# Designing a minibinder against the nickel-binding domain of NikR

The target was the C-terminal nickel-binding domain of a bacterial NikR-type transcription factor. Its site combined an exposed strand edge with a neighboring helical surface.

Target sequence: MTKTTILGVLLRKRTVTSPEFQAIISRHGCNIKTRIGIHNASNNVCSPDGVILLDVIGEETDIQALENDLRAVDGAEVQKMVFKFE

Starting binder, 91 residues: GKYEKLKKFLEKYDGKEVILDEEEFLEFLEEIKPFMDPYDYLELKYMYDDAFNSGIKNVVNIYKLKDILLIVESIVEDGKKKIRIYVKLKR

The predicted pose of the binder on its target:
Amino acid sequence: MTKTTILGVLLRKRTVTSPEFQAIISRHGCNIKTRIGIHNASNNVCSPDGVILLDVIGEETDIQALENDLRAVDGAEVQKMVFKFE
Amino acid sequence: GKYEKLKKFLEKYDGKEVILDEEEFLEFLEEIKPFMDPYDYLELKYMYDDAFNSGIKNVVNIYKLKDILLIVESIVEDGKKKIRIYVKLKR
């Protein structure tokens, strides 16, 4: 059985500049197949936040460790999508 | 302003697919830095580390900035990691 796991991370502007987030990505690089950053223009001073999508791979324990580290980042909002192929 | 200078800088890439090696991408980062919002620029700088110094297989940054679409993507060409840049400017 194959599956695809996507971790979506909403980063506030301040969190995007956080070395903690980038250190997590670097530490878990072998479990990240694709990292996609989506950045939109802001029409006002309260600029919109960036969205990072991670197509993650590897053993469940490794994927869970990555998810746990991301959820521990102050100001990061994490969503997980799992699609199973029967 | 800064946005208009960014648009003018990107005109040389408009409608083209430009492939940069590692050194050329570092030059690109240096050139674009004064025209980008600092947070957007920092994501491109982190992309350098992800693309060339990590296990991540594919890194993509998509900037949708009013009249500008900028897509920066890590690729592998001839067994070497490179950066593809695609720009589309609306008129």
């Amino acid at each position: 059985m194959t599956k695809t796991t996507i971790l979506g991370v909403l980063l506030r502007k301040r969190t995007v500049t956080s070395p903690e987030f980038q250190a997590i990505i670097s530490r878990h690089g072998c479990n990240i197949k694709t990292r996609i950053g989506i950045h939109n223009a802001s029409n006002n001073v309260c600029s919109p936040d960036g969205v990072i999508l991670l197509d993650v791979i590897g053993e469940e324990t490794d994927i869970q460790a990555l998810e746990n580290d991301l959820r521990a980042v102050d100001g990061a909002e994490v969503q997980k999508m799992v699609f199973k192929f029967e | 302003g800064k946005y208009e200078k960014l648009k003018k800088f990107l005109e040389k890439y408009d409608g083209k697919e430009v492939i940069l090696d590692e050194e050329e991408f570092l030059e690109f980062l240096e050139e674009i830095k004064p025209f980008m919002d600092p947070y957007d620029y920092l994501e491109l700088k982190y992309m350098y580390d992800d693309a060339f110094n990590s296990g991540i297989k594919n890194v993509v940054n998509i900037y949708k900035l009013k009249d500008i679409l900028l897509i920066v993507e890590s690729i592998v060409e001839d067994g070497k990691k490179k950066i593809r840049i695609y720009v589309k400017l609306k008129r």

The binder's second strand paired through backbone hydrogen bonds with the target from K33 to A41, while its third helix lay against target V16, T17, Q22, R35 and H39. All complexes were modeled, so structures and binding outcomes alike are predictions rather than measurements. Every substitution was made in the binder, starting from the running best.

## The helix face and the strand's flanks

Trial 1 combined Y46->R and Y63->I, replacing tyrosines that rested against target Q22 and H39, respectively. The pair underperformed in silico. R46 still met Q22, but I63 only grazed H39, and binder D50 lost its hydrogen bond to Q22. Either substitution may have loosened the fit.

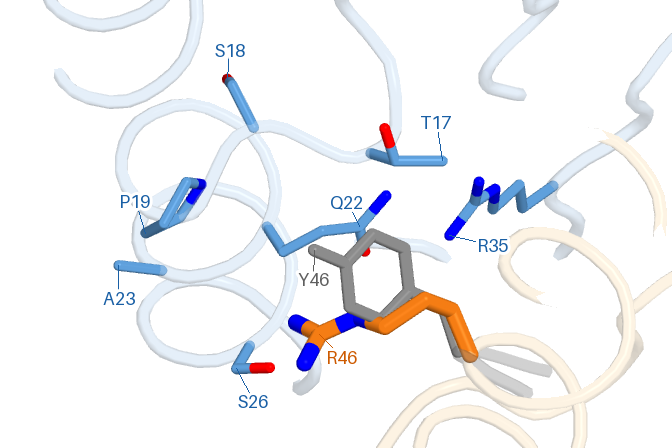
Y46->R near target Q22 and R35, with the old side chain gray, the new one orange and target residues blue. The close-ups each come from a single predicted structure, whose polar contacts are dashed; the text follows the consensus of the predictions, so the two can differ.

Trial 2 made Y39->F and I62->V. Y39 had contacted target K13 and T17, and I62 had backbone bonds to target G37 and H39. Predicted affinity decreased. F39 shifted to target T15 and C46, while V62 kept the pairing; the displaced ring or the smaller strand residue could have been responsible.

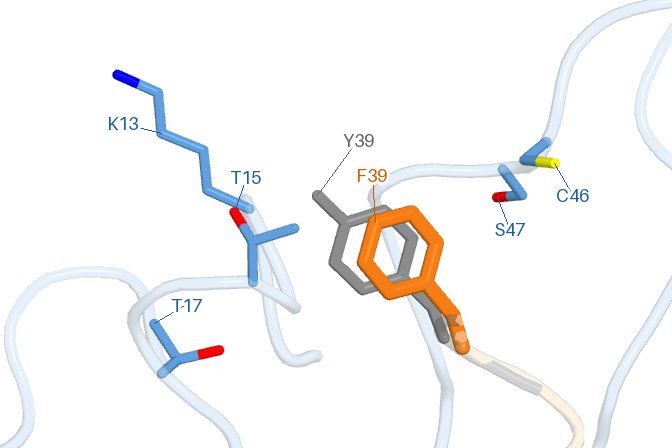
Y39->F among target K13, T15, T17 and C46.

Trial 3 introduced I56->M, L65->F and K66->R. I56 sat against target G29 and I32, L65 touched target A41, and K66 brushed it. The set was predicted to weaken binding. Yet M56 additionally reached target I25 and R35, and F65 stayed on A41, so the contacts left the decline unexplained.

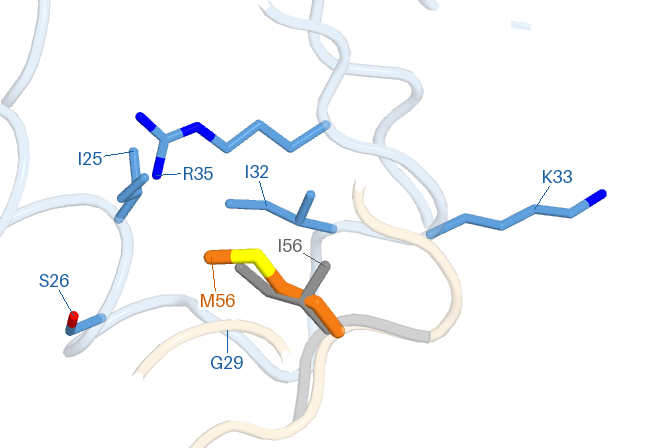
I56->M beside target I25, G29, I32 and R35.

Trial 4 tested E43->F, replacing a helix glutamate that touched target V16 and H39 and formed a salt bridge with target R35. This was predicted to boost binding and became the running best. F43 lay against target L11, H39 and I52, while binder N58 and N61 gained hydrogen bonds to target T34 and R35. Covering this largely nonpolar patch was probably worth more than the salt bridge.

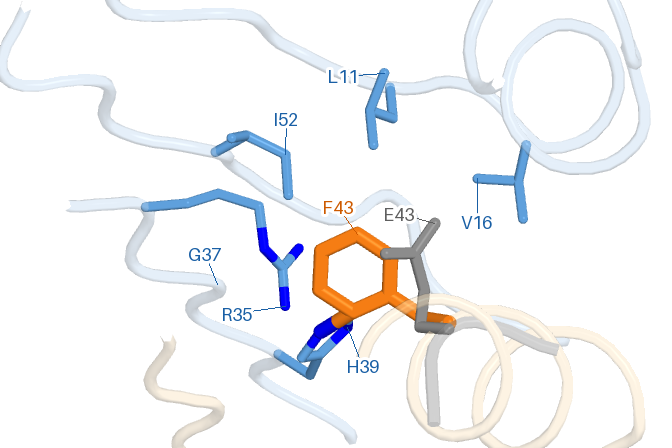
E43->F with target L11, V16, R35, H39 and I52.

Trial 5 paired Y63->R with K64->N. Y63 had leaned on target H39, and K64 had backbone bonds to H39 and target A41. Predicted affinity fell sharply. R63 found no lasting partner and N64 lost those bonds, suggesting that this end of the strand had come loose.

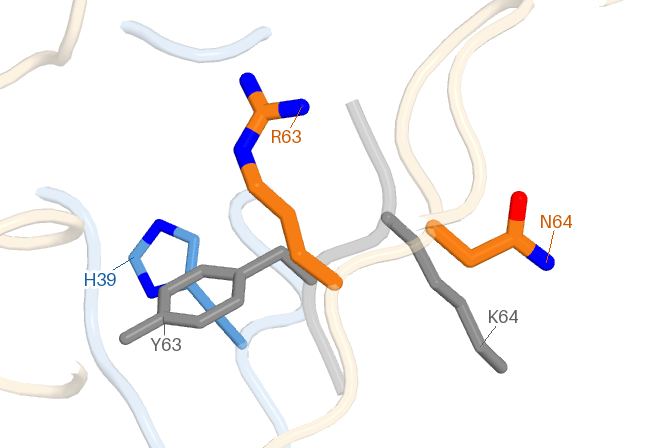
Y63->R and K64->N near target H39.

Trial 6 made D37->E, Y46->F and D50->G. D37 had no stable target contact. Y46 touched target Q22 and hydrogen-bonded to the backbone of target V16, while D50 bonded to Q22 and paired its charge with target R35. The design underperformed badly in silico. F46 retained only the Q22 contact, and neither E37 nor G50 engaged the target. The missing polar bonds were a likely cause, and glycine also tends to destabilize helices.

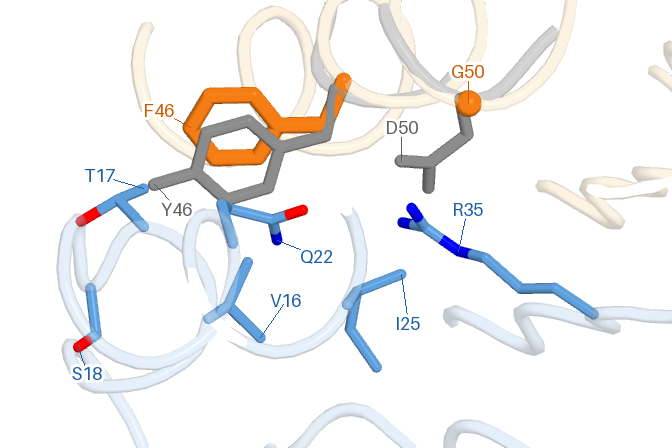
Y46->F and D50->G facing target V16, Q22 and R35.

In trial 7, F43->Q replaced the ring against target L11, H39 and I52, and K57->F replaced a residue paired with target K33. Together they were predicted to diminish binding. F57 preserved the pairing. Q43 bonded to target R35 but left L11 and I52, consistent with a preference for nonpolar bulk there, though the effects were not separated.

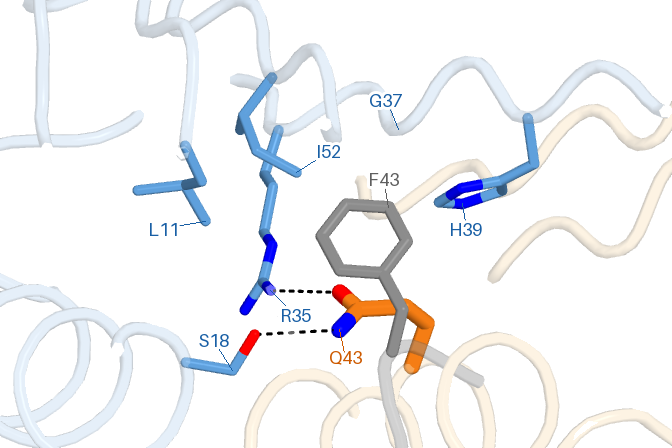
F43->Q near target L11, R35, H39 and I52.

## Along the paired strand and the helix beside it

Trial 8 tested V59->I at a strand position that only skimmed target R35. It was predicted to weaken binding greatly. I59 pressed more closely on R35, but binder N61 lost its bond to that arginine and binder V60 lost contact with target I36. The added methyl group may have crowded the pairing.

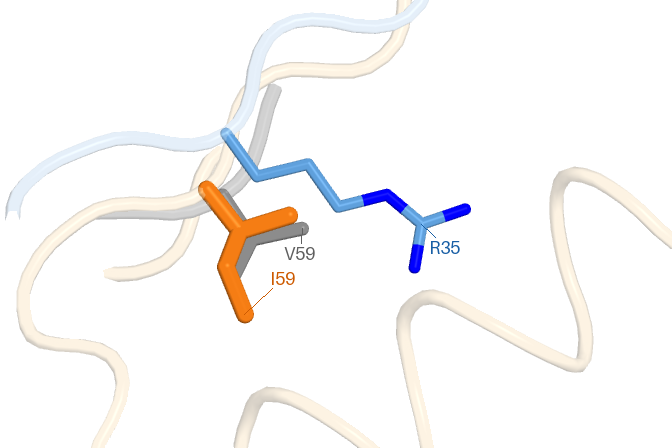
V59->I next to target R35.

Trial 9 made M47->D, changing a helix residue in marginal contact with target R35. Predicted affinity decreased. D47 formed no salt bridge, binder F43 lost target I52, and binder N61 again let go of R35. Methionine may have supported its neighbors in a way a short, charged side chain could not.

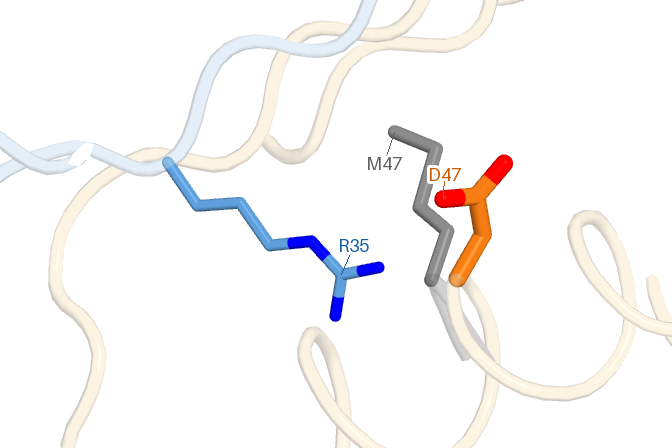
M47->D near target R35.

Trial 10 used Y63->F to remove the hydroxyl from the ring against target H39. The variant underperformed by a wide margin in silico. F63 still touched H39, and binder N61 traded its bond to target R35 for contact with H39. These modest shifts did not account well for so large a drop.

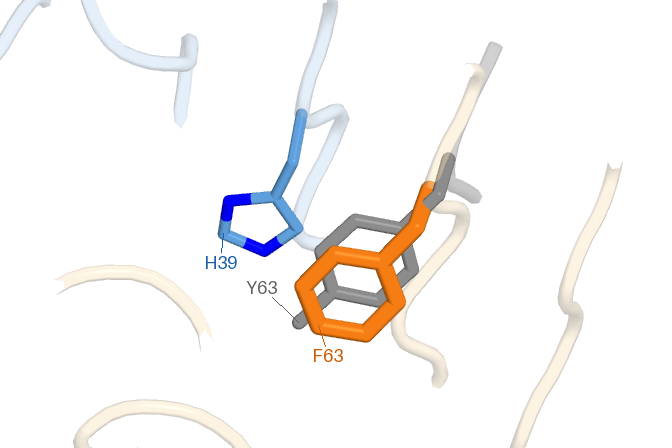
Y63->F against target H39.

Trial 11 tried I62->F, where the backbone bonded to target G37 and H39. This was predicted to diminish binding. F62 kept the bonds and added contact with target I36, so no lost interaction explained the result. Isoleucine's branched shape may simply have suited the strand better.

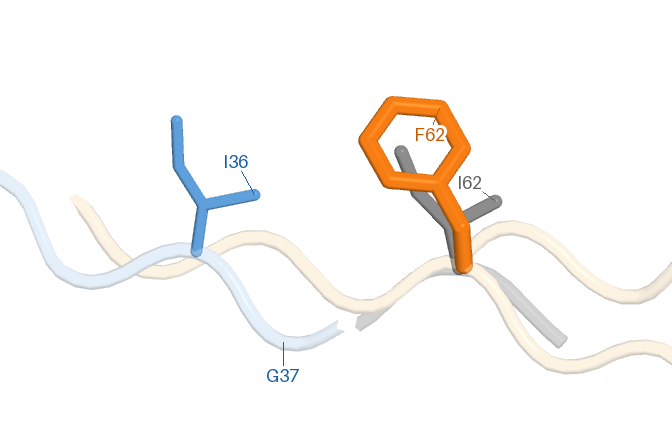
I62->F beside target I36 and G37.

Trial 12 combined Y39->F, I62->D and K64->L. Y39 contacted target K13, V16 and T17, while I62 and K64 paired with target G37, H39 and A41. Predicted affinity dropped steeply. The backbone bonds survived, and F39 exchanged T17 for target H39 and P48. Aspartate, a poor strand former that is costly to bury, was a plausible but unproven cause.

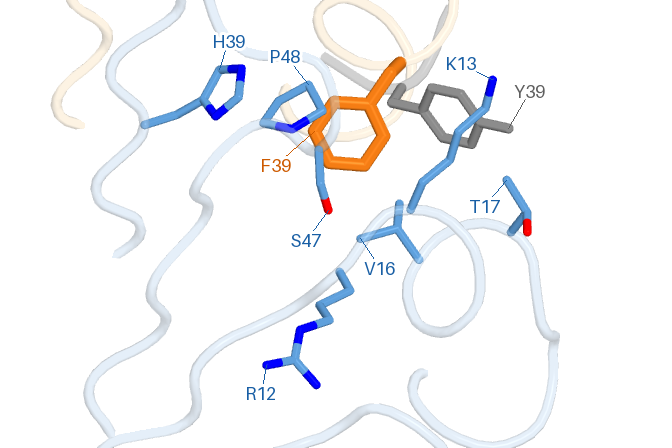
Y39->F with target K13, V16, T17, H39 and P48.

Trial 13 made Y39->D alone, removing the ring from target K13, V16 and T17. Predicted affinity was essentially unchanged, and the running best kept its tyrosine. D39 merely brushed target R14 and T15, while binder Y46 picked up T17. The ring thus seemed dispensable, which cast more suspicion on the strand substitutions in trials 2 and 12.

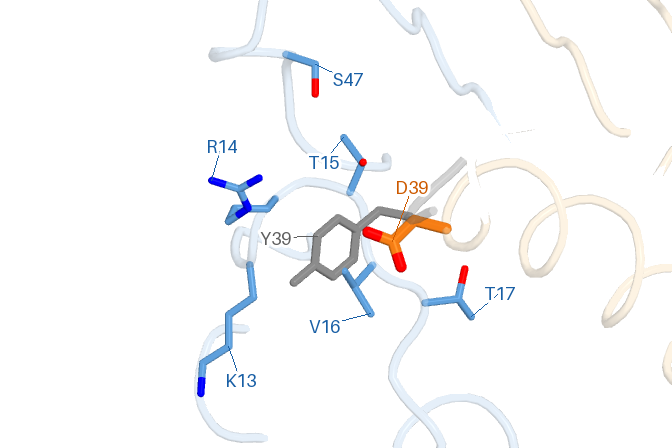
Y39->D near target K13, R14, T15, V16 and T17.

Trial 14 brought together F43->Y, I62->V and L65->Q. F43 met target L11, H39 and I52, I62 paired with target G37 and H39, and L65 touched target A41. The combination was predicted to weaken binding severely. Y43 moved from L11 to target V16 and binder N58 lost its bond to target T34, while V62 and Q65 kept their predecessors' contacts. A hydroxyl may have suited the nonpolar patch poorly, but the other substitutions could also have contributed.

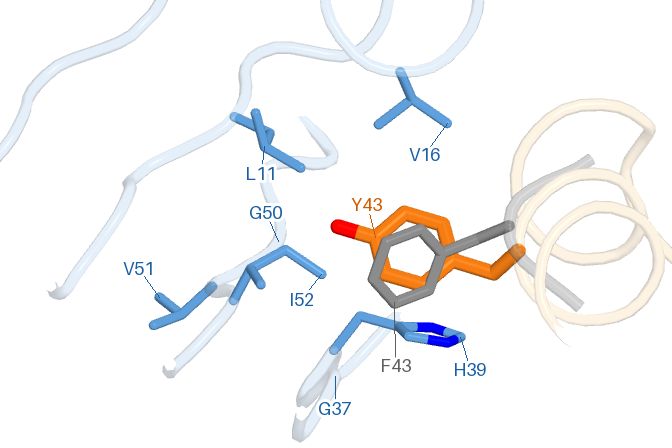
F43->Y among target L11, V16, H39 and I52.

## Around target R35, H39 and Q22

Trial 15 made V60->I, N61->Q and K66->N. V60 paired with target R35 and G37 and touched target I36, N61 hydrogen-bonded to R35, and K66 had no persistent partner. Predicted affinity increased, and all three were carried forward. I60 kept valine's contacts, Q61 held R35 while also bonding to the G37 backbone, and N66 gained a backbone hydrogen bond with target S42. The added bonds may have secured the strand, although no substitution could be credited alone.

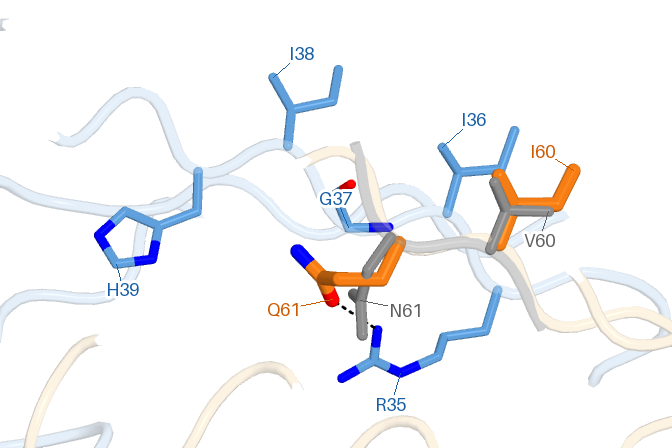
V60->I and N61->Q along target R35, I36 and G37.

Trial 16 paired D49->E with Y63->M. D49 lay at the fringe of target Q22, and Y63 now touched target H39 and A41. The pair outperformed the running best in silico and replaced it. E49 remained peripheral, M63 touched only H39, and binder Q61 lost its bond to target G37, so the contacts offered no clear explanation. Glutamate's greater helix propensity or methionine's flexibility might have helped.

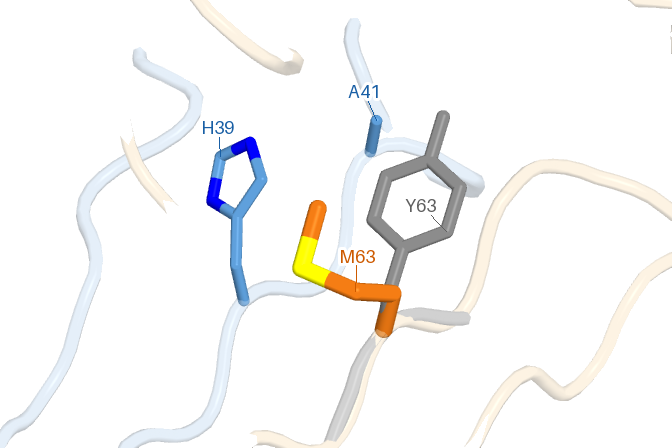
Y63->M beside target H39 and A41.

Trial 17 introduced Y46->D and L65->N. Y46 lay against target V16 and Q22 and bonded to the V16 backbone, whereas L65 only grazed target A41. The pair was predicted to diminish binding substantially. N65 stayed marginal, but D46 reached only Q22, and binder Y39 also lost V16. Aspartate was probably too short to do tyrosine's job, though it was not tested alone.

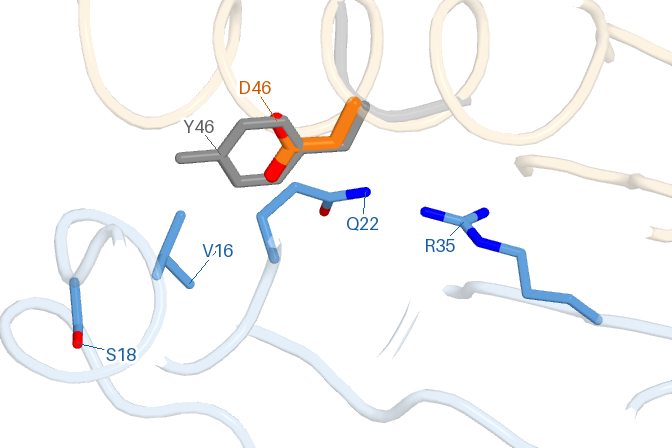
Y46->D near target V16, Q22 and R35.

## The whole interface

The best design overall came from trial 16 and far outperformed the start in silico, with a confidently modeled interface. It carried E43->F, D49->E, V60->I, N61->Q, Y63->M and K66->N.

Final sequence: GKYEKLKKFLEKYDGKEVILDEEEFLEFLEEIKPFMDPYDYLFLKYMYEDAFNSGIKNVIQIMKLNDILLIVESIVEDGKKKIRIYVKLKR

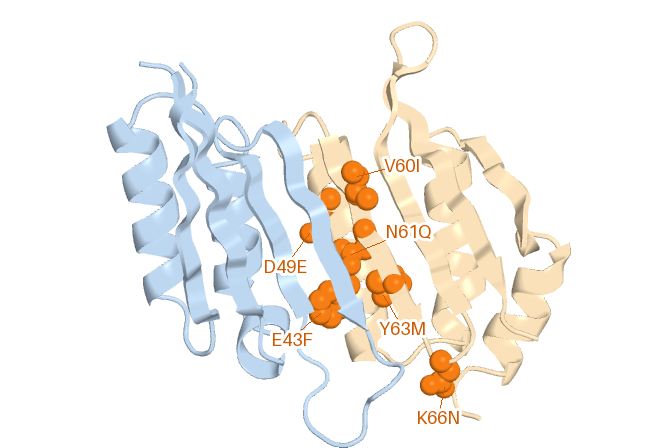
The final complex, with the target pale blue, the binder pale orange and side chains that differ from the start as orange spheres.

The predictions favored an intact strand pairing, running through binder N58, I60, I62 and K64 along target K33 to A41. They preferred valine to isoleucine at binder position 59, isoleucine to phenylalanine at 62, and an amide at 61 that could reach target R35. Methionine at 63 was favored against target H39, though only tested alongside E49.

On the binder's helix, the predictions favored phenylalanine at 43, which ended up against target V16, H39 and G50, and methionine over aspartate at 47. They also supported keeping Y46 for target V16 and Q22 and D50 for target Q22 and R35, although both were changed only in combinations. Binder position 39 tolerated losing its ring.

The predictions argued against phenylalanine at binder position 63, against designs with polar residues at 43, and against disturbing the bonds around target R35. Added bulk along the strand was no dependable gain, even when it touched more of the target.